A helical minibinder against a YkgJ family protein

Our starting design is a 63-residue minibinder that lays two helices against a YkgJ family cysteine cluster protein from Planctomycetota. Every structure and binding effect we discuss is a computational prediction, not a laboratory measurement.

The target sequence is MSDNTPTPHPCARCATMQKTCCQRAEILVTDGDLGRIAKHTGHRDFWHRRRPTDPAYFERDPDDPNWLRLAIAPDGTRQVLRRRPGGDCTFLGAKGCVLPTDVRPLVCRLYPFVFNEKRLLGEDPDYCPVKRLAPDGKGMLKVLDMREADGERWRRQLYEELWSDLEAADAAGTAEPTATIRTADRPRPC

The starting binder is NLFNEKSGGRLRMIYDFLEDMHDELLDLYQEAVEEGDKEAQREIASLIVAVNKAMKKVEELMQ

In silico complex, binder last:
Amino acid sequence: MSDNTPTPHPCARCATMQKTCCQRAEILVTDGDLGRIAKHTGHRDFWHRRRPTDPAYFERDPDDPNWLRLAIAPDGTRQVLRRRPGGDCTFLGAKGCVLPTDVRPLVCRLYPFVFNEKRLLGEDPDYCPVKRLAPDGKGMLKVLDMREADGERWRRQLYEELWSDLEAADAAGTAEPTATIRTADRPRPC
Amino acid sequence: NLFNEKSGGRLRMIYDFLEDMHDELLDLYQEAVEEGDKEAQREIASLIVAVNKAMKKVEELMQ
């Protein structure tokens, strides 16, 4: 007797094999992200400010020199999605993210693109077991049907919104957090 | 018609010019950070925001 169940979305299959970014990452949100999500959900109780615990978030990236000031406030905190007690993102459902793509935080739309302020840099090789999800040798971008044009548009929008947020915050004036230079050969955590 | 094929080519040129301005402003912002000049940081950030808005508008007109 054959099973006619459709093949699960690659992100749902990835979640069953290993922890996803929705279970591991501190998901940065811009004020624009907050507005879009609040409009969709009807409430604002899905985010908070917190200080990242992984010191990699505070490492200065020579290839993206404004990132720390854009992503982290001078008090060392940033806007992130809330997590459930088990560590899952508050929007992670049984079939993956419950938010429509155009409502998701921009960093979630961009992943697994690696990027800096000026361009896309390729794909994060460590996110999912791409060989099990795309055995024909194609990368995760192809499995997800992600186009570079969409990634570039989302990257530009992300930095547009981060700069607007920084401008608004700079009216208050504050000291910068201390930073060390990133030395890891893996992608910068978003 | 501002948005015909000839205007589309001119809008592409304007977008490319704005990109060059944006790149220069990013460099100036870093110099202001390195010098600790907070007033310059605020002023340059405001320019970056304005250029971002202009680029977004030009991109919308080209679609």

The binder's Leu26, Tyr29, Ala45, Ile48 and Val49 gather around Trp163 on a target helix. Along that same helix, binder Tyr15 and Glu59 reach Arg156, Asn52 touches Glu160, and Ser46 hydrogen-bonds to Glu167. Off to the side, binder Gln30 meets target Pro65 and Asn66. All substitutions are in the binder, and each design is made from, and compared with, the best so far, which we call the incumbent.

If we introduce valine 49 to tyrosine, we see far looser predicted binding. Valine sits against target Trp163 and Glu167, whereas with tyrosine the binder cannot be placed reliably. The likely reason is that a large ring lacks room between the helices.

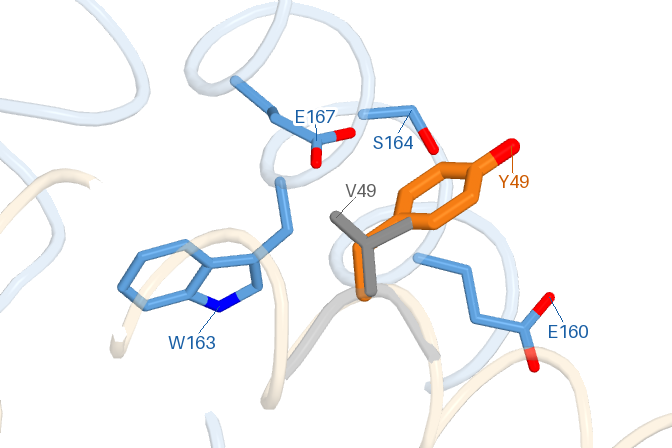
Valine 49 to tyrosine, overlaid on the earlier pose near target Trp163 and Glu167, with the old side chain gray, the new one orange and target residues blue. Here and below, any dashes link polar atoms that lie close in one sampled model; the discussion ignores those that don't recur across predictions.

Next come leucine 26 to phenylalanine and alanine 45 to leucine, probably a much worse binder. Both original residues touch target Trp163, with Leu26 also reaching Glu117, and the enlarged pair yields no trustworthy complex. Crowding is plausible, though we cannot say at which position.

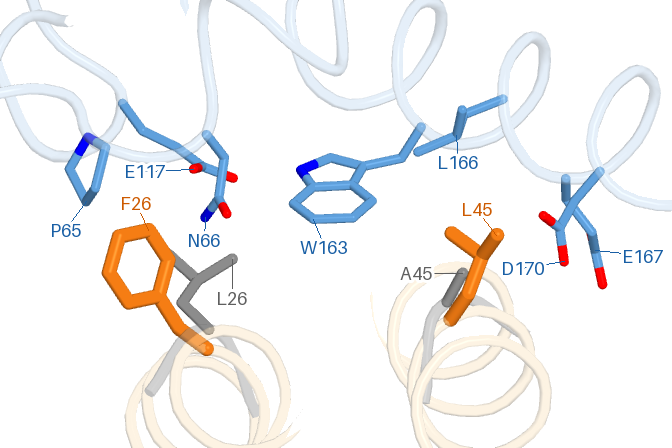
Leucine 26 to phenylalanine and alanine 45 to leucine, with target Glu117, Trp163 and Glu167.

Introducing isoleucine 48 to methionine greatly decreases predicted affinity. Methionine still touches target Trp163, and binder Leu26 even adds a contact with target Lys118, so the contacts do not explain the loss. Perhaps the stiffer, branched isoleucine fits the ring better.

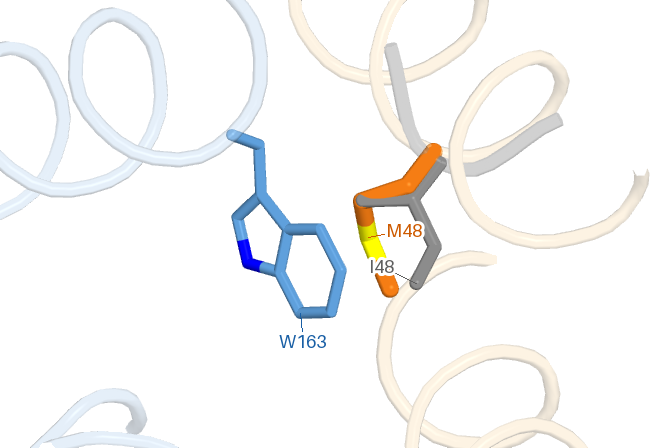
Isoleucine 48 to methionine, beside target Trp163.

With leucine 26 to tryptophan installed, we expect a far inferior binder. Leucine's contacts with target Glu117 and Trp163 give way to an uncertain placement of the whole binder. This substitution comes alone, so it suggests that position 26 cannot house so large a ring.

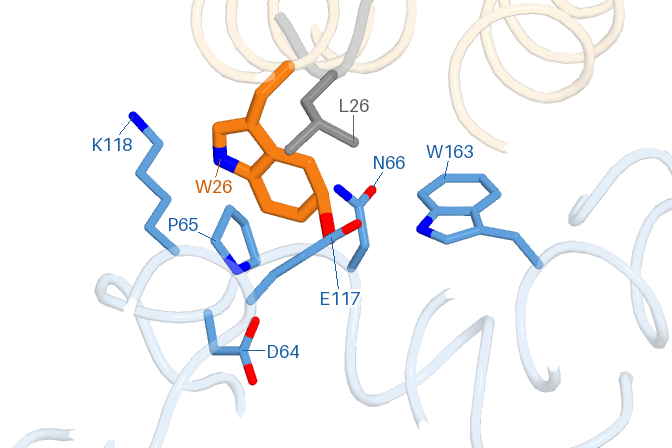
Leucine 26 to tryptophan, among target Asn66, Glu117, Lys118 and Trp163.

Following alanine 45 to threonine and alanine 50 to lysine, the complex shows improved predicted binding. Threonine keeps alanine's contact with target Trp163 and extends to Glu167, as might suit a small side chain that is partly greasy and partly polar. Position 50 makes no lasting target contact before or after, but we cannot divide the credit. Both substitutions go forward in the new incumbent.

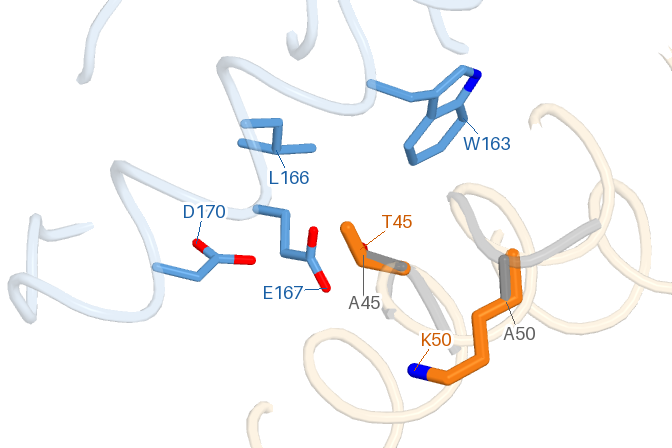
Alanine 45 to threonine and alanine 50 to lysine, with target Trp163, Leu166, Glu167 and Asp170.

If we introduce tyrosine 15 to phenylalanine, the prediction is tighter binding. Removing the hydroxyl trades a hydrogen bond to target Arg156 for packing against it, and arginine is a good partner for an aromatic ring. Elsewhere, binder Tyr29 gains a hydrogen bond to target Arg69 as Val33 leaves it, binder Arg42 bonds to the backbone of target Ala172, and Leu26 reaches target Lys118. The benefit may therefore lie in a small resettling of the interface. Phe15 joins the incumbent.

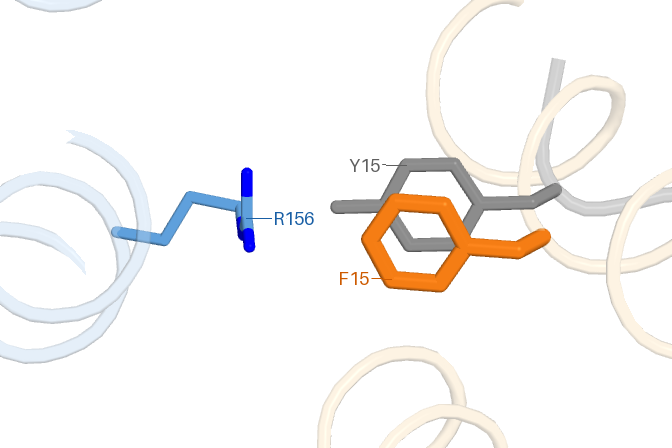
Tyrosine 15 to phenylalanine, beside target Arg156.

Now take asparagine 52 to tyrosine with glutamate 59 to aspartate, probably a better binder. Asparagine touches only target Glu160, while tyrosine spreads across Arg156, Tyr159, Glu160, Trp163 and Glu117, and hydrogen-bonds to Glu117. It appears to fill a hollow that asparagine leaves open. Aspartate keeps the salt bridge to target Arg156 and adds one to Arg153.

Nearby, binder His22 now hydrogen-bonds to target Glu117 and binder Asp23 pairs with target Lys118. The recently gained hydrogen bonds from Tyr29 and Arg42 disappear, as does Leu26's contact with Trp163. Either substitution could contribute, and both enter the incumbent.

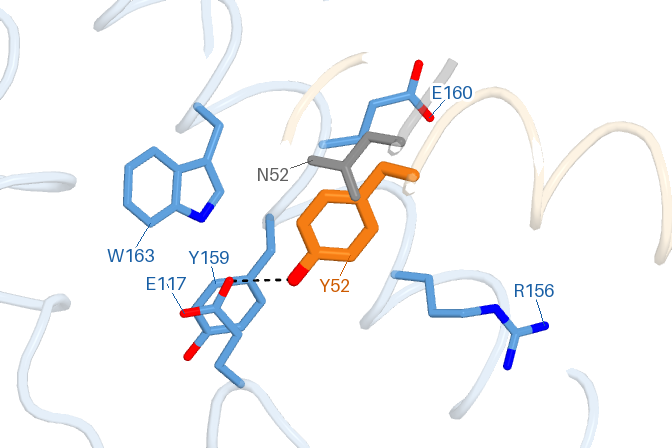
Asparagine 52 to tyrosine, among target Glu117, Arg156, Tyr159, Glu160 and Trp163.

Introducing phenylalanine 15 to tyrosine and leucine 26 to glutamine sharply lowers predicted affinity. Tyr15 regains its hydrogen bond to target Arg156, and Gln26 touches target Glu117 as leucine does. However, the binder loses salt bridges from Asp23 to target Lys118 and from Lys53 to target Glu160, along with Lys56's hydrogen bond to target Gln157. A flexible amide may replace leucine poorly, although this pair cannot establish that.

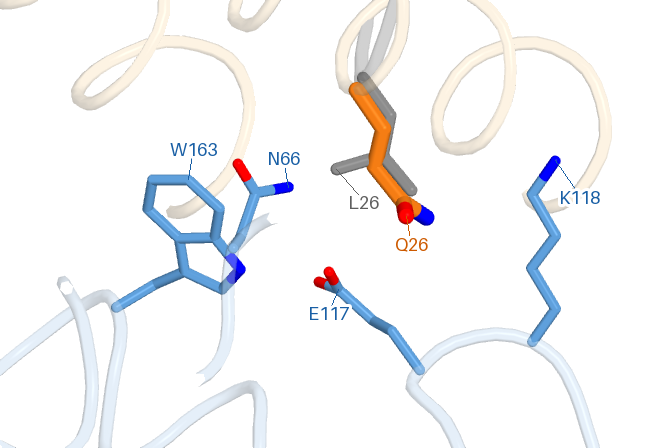
Leucine 26 to glutamine, with target Asn66, Glu117, Lys118 and Trp163.

With leucine 26 to histidine and glutamine 30 to glutamate installed, we expect a roughly equivalent binder. Histidine adds a hydrogen bond to target Glu117 and touches Trp163, so a compact polar ring seems acceptable here. Glu30 keeps the hydrogen bond to target Asn66 but leaves Pro65, and the binder's Asp23 salt bridge goes. Gains and losses may cancel, and the incumbent stays.

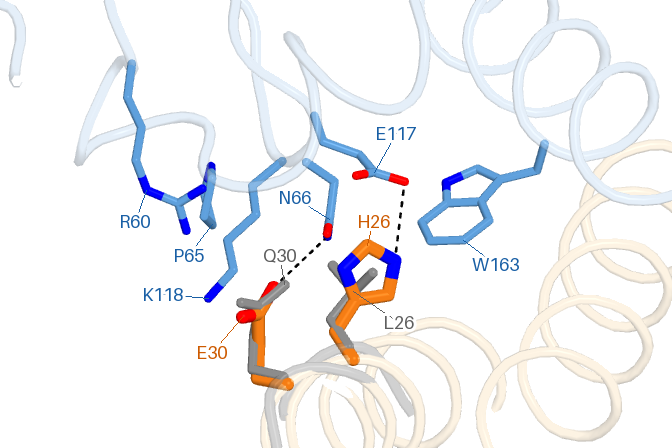
Leucine 26 to histidine and glutamine 30 to glutamate, with target Pro65, Asn66, Glu117 and Trp163.

Following histidine 22 to arginine, predicted binding is about unchanged. Arginine gives up histidine's hydrogen bond to target Glu117 and brings a positive charge near target Arg155, while binder Asp23 again loses its salt bridge. New contacts from binder Leu26 to target Trp163 and from Val49 to target Glu167 may compensate. We keep His22.

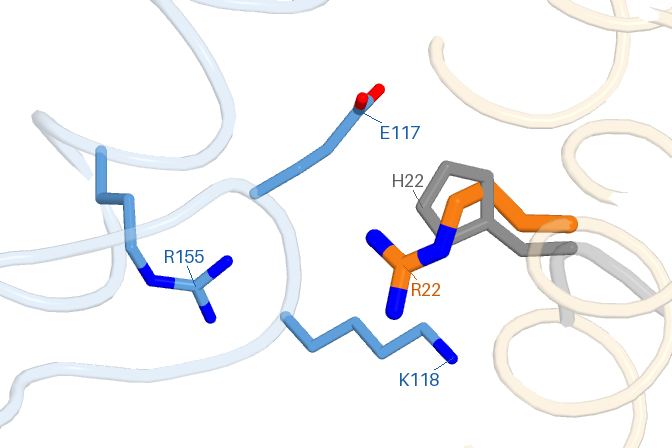
Histidine 22 to arginine, near target Glu117, Lys118 and Arg155.

If we introduce tyrosine 29 to phenylalanine and threonine 45 to lysine, modelled binding becomes far looser. Phe29 retains tyrosine's contacts with target Asn66, Arg69 and Trp163. Lys45 stays on Trp163, exchanges Glu167 for Leu166, and forms a salt bridge to target Asp170. Meanwhile, the binder's His22, Asp23 and Lys53 lose their hydrogen bond or salt bridges. The long lysine may disturb the fit, or the missing hydroxyl may matter; either way, a new charge pair is no guarantee of progress.

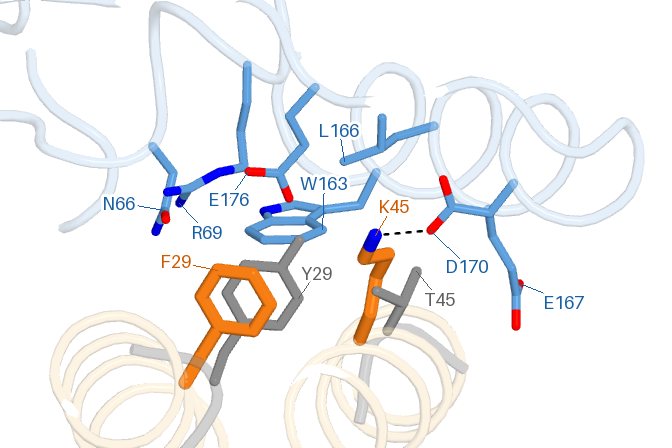
Tyrosine 29 to phenylalanine and threonine 45 to lysine, with target Arg69, Trp163, Leu166 and Asp170.

Consider tyrosine 29 to phenylalanine with glutamine 41 to serine, probably a worse binder. The binder adopts a different pose, in which Phe29 leaves target Asn66 and Trp163 and lies against Leu68, Arg69 and Pro74. Position 41 moves from target Ala172 to Pro74. The original side chains may help fix the orientation, though neither is tested alone.

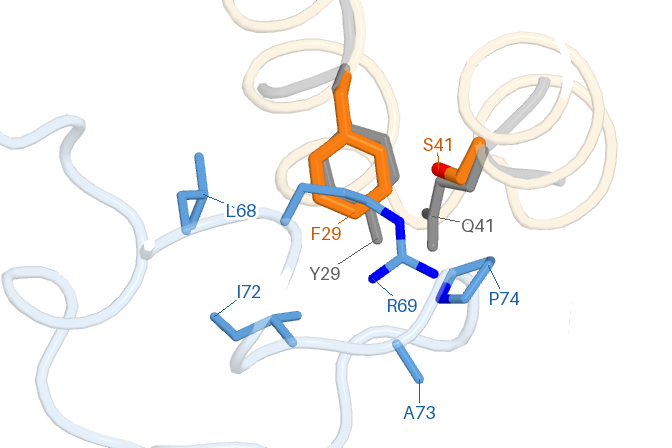
Tyrosine 29 to phenylalanine and glutamine 41 to serine, with the earlier binder overlaid on the new pose near target Leu68, Arg69 and Pro74.

Introducing glutamine 41 to tyrosine and isoleucine 48 to tyrosine cuts predicted affinity severely. The original residues rest on target Ala172 and Trp163, respectively, and no dependable arrangement emerges with the rings. Since even methionine fares badly at 48, that position is a reasonable suspect, without clearing 41.

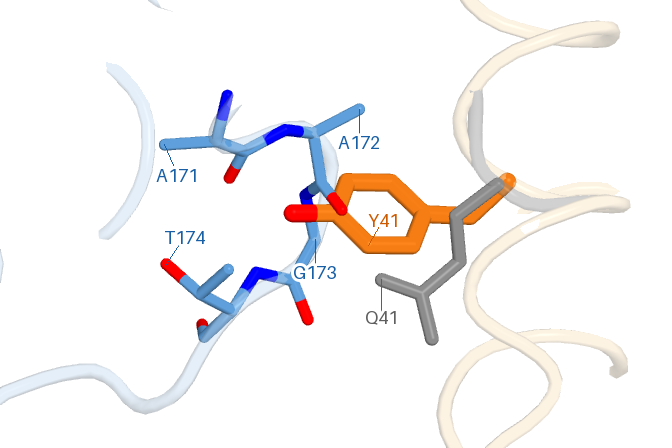
Glutamine 41 to tyrosine, overlaid on the earlier pose near target Ala171, Ala172 and Gly173.

With valine 49 to isoleucine and tyrosine 52 to asparagine installed, we expect an inferior binder. Isoleucine keeps target Trp163 and adds Glu167, but Asn52 retreats to Glu160 alone, and the bonds from binder His22 and Asp23 vanish. Asp59 is still present, which supports the idea that Tyr52 matters in its own right, although isoleucine could share the blame.

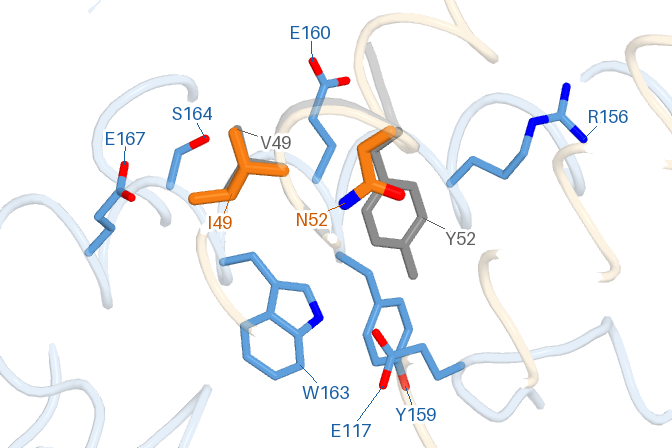
Valine 49 to isoleucine and tyrosine 52 to asparagine, with target Glu117, Glu160, Trp163 and Glu167.

Following histidine 22 to lysine, the complex shows essentially unchanged predicted binding. Lysine hydrogen-bonds to the backbone of target Glu117 and, like arginine, sits near the positive Arg155. Once more the binder's Asp23 bridge goes while Leu26 and Val49 gain contacts. Position 22 seems tolerant, and the incumbent stands.

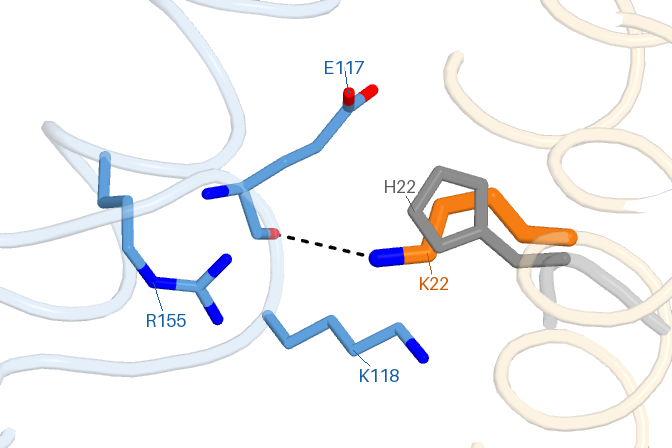
Histidine 22 to lysine, near target Glu117, Lys118 and Arg155.

If we introduce glutamine 41 to leucine and aspartate 59 to glutamate, predicted binding is far looser. The incumbent's contact with target Ala172 and its salt bridges to Arg153 and Arg156 give way to an unresolved placement. Glutamate at 59 is compatible with earlier complexes, so suspicion leans toward a greasy leucine beside the target's loop, but the pair leaves this open.

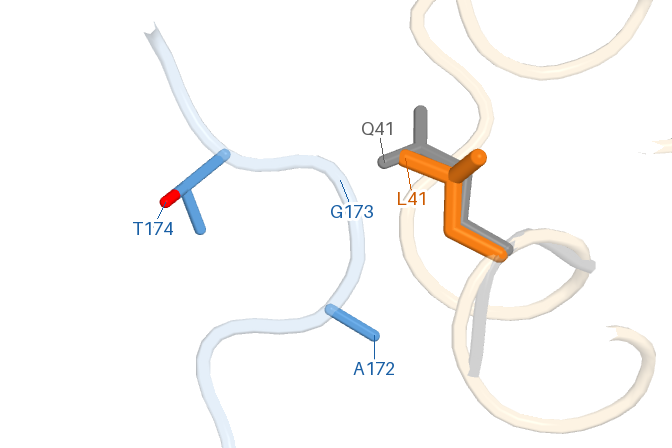
Glutamine 41 to leucine, overlaid on the earlier pose near target Ala172, Gly173 and Thr174.

Then there is methionine 55 to phenylalanine, probably a neutral change. Methionine only grazes target Arg156, and phenylalanine settles against it, while binder Lys53 loses its packing with target Glu160. Arg156 already has aromatic partners in the binder, so another may add little. We keep Met55.

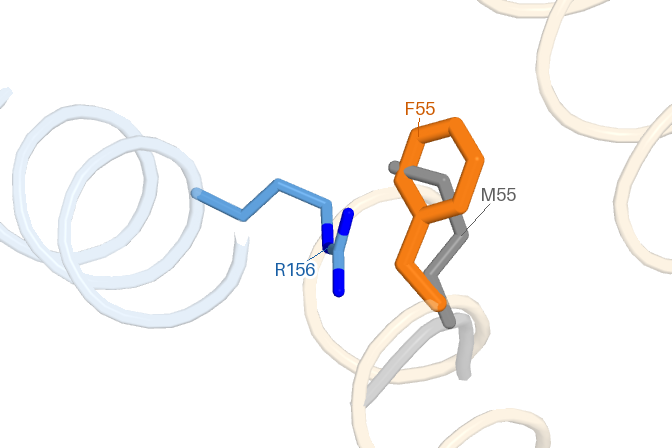
Methionine 55 to phenylalanine, beside target Arg156.

Introducing phenylalanine 15 to tyrosine and aspartate 23 to glutamate leaves predicted affinity about the same, and the incumbent stays. Tyrosine both touches and hydrogen-bonds to target Arg156, while Glu23 trades the salt bridge with target Lys118 for a glancing contact. Phenylalanine's earlier advantage may thus depend on context. Because Tyr15 is tolerated here, Gln26 also becomes the likelier cause of the large loss when those two appear together.

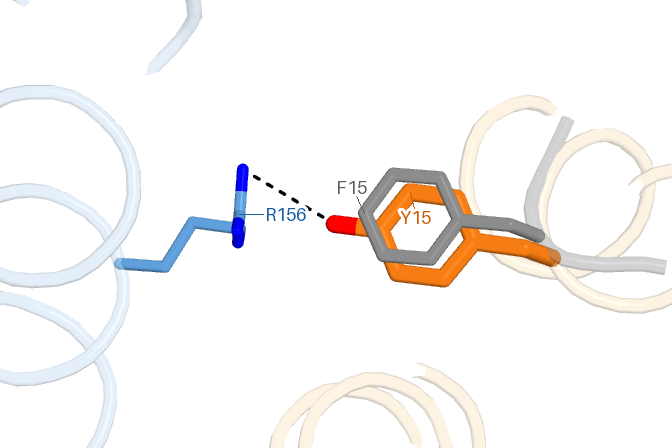
Phenylalanine 15 to tyrosine, beside target Arg156.

The best design overall carries tyrosine 15 to phenylalanine, alanine 45 to threonine, alanine 50 to lysine, asparagine 52 to tyrosine and glutamate 59 to aspartate. It is predicted to bind far better than the start, with a confidently modelled interface.

Its sequence is NLFNEKSGGRLRMIFDFLEDMHDELLDLYQEAVEEGDKEAQREITSLIVKVYKAMKKVDELMQ

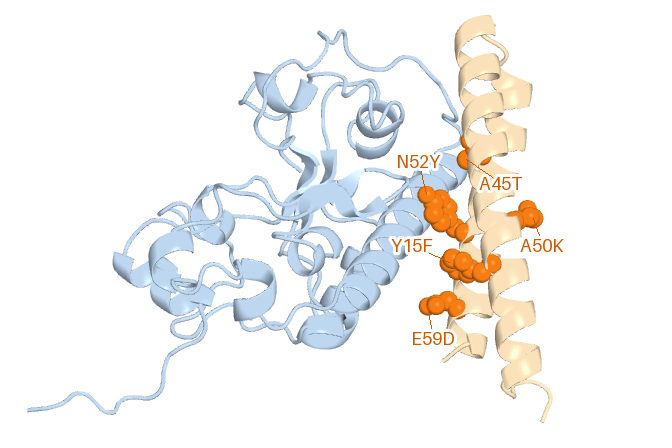
The whole final complex, with the target pale blue, the binder pale orange and the side chains that differ from the start as orange spheres.

So what does this target want? The predictions favor a close fit around its Trp163, supplied by binder Tyr29, a small threonine at 45, and branched Ile48 and Val49. They favor tyrosine at binder position 52, spanning from target Glu117 to the helix bearing Trp163, and an aromatic ring at 15 against target Arg156. Position 26 suits leucine, with histidine apparently acceptable, and 41 is safest left as glutamine.

Around this core, the favored design matches charges, with binder Asp59 facing target Arg153 and Arg156, and binder Lys53 and Lys56 facing target Glu160. Binder positions 22, 23 and 55 look more forgiving. The predictions argue against tryptophan at 26, methionine at 48 and tyrosine at 49, and, less directly, against glutamine at 26 or long side chains at 45. Extra bulk appears useful where there is a hollow to fill, and costly where the binder already fits closely.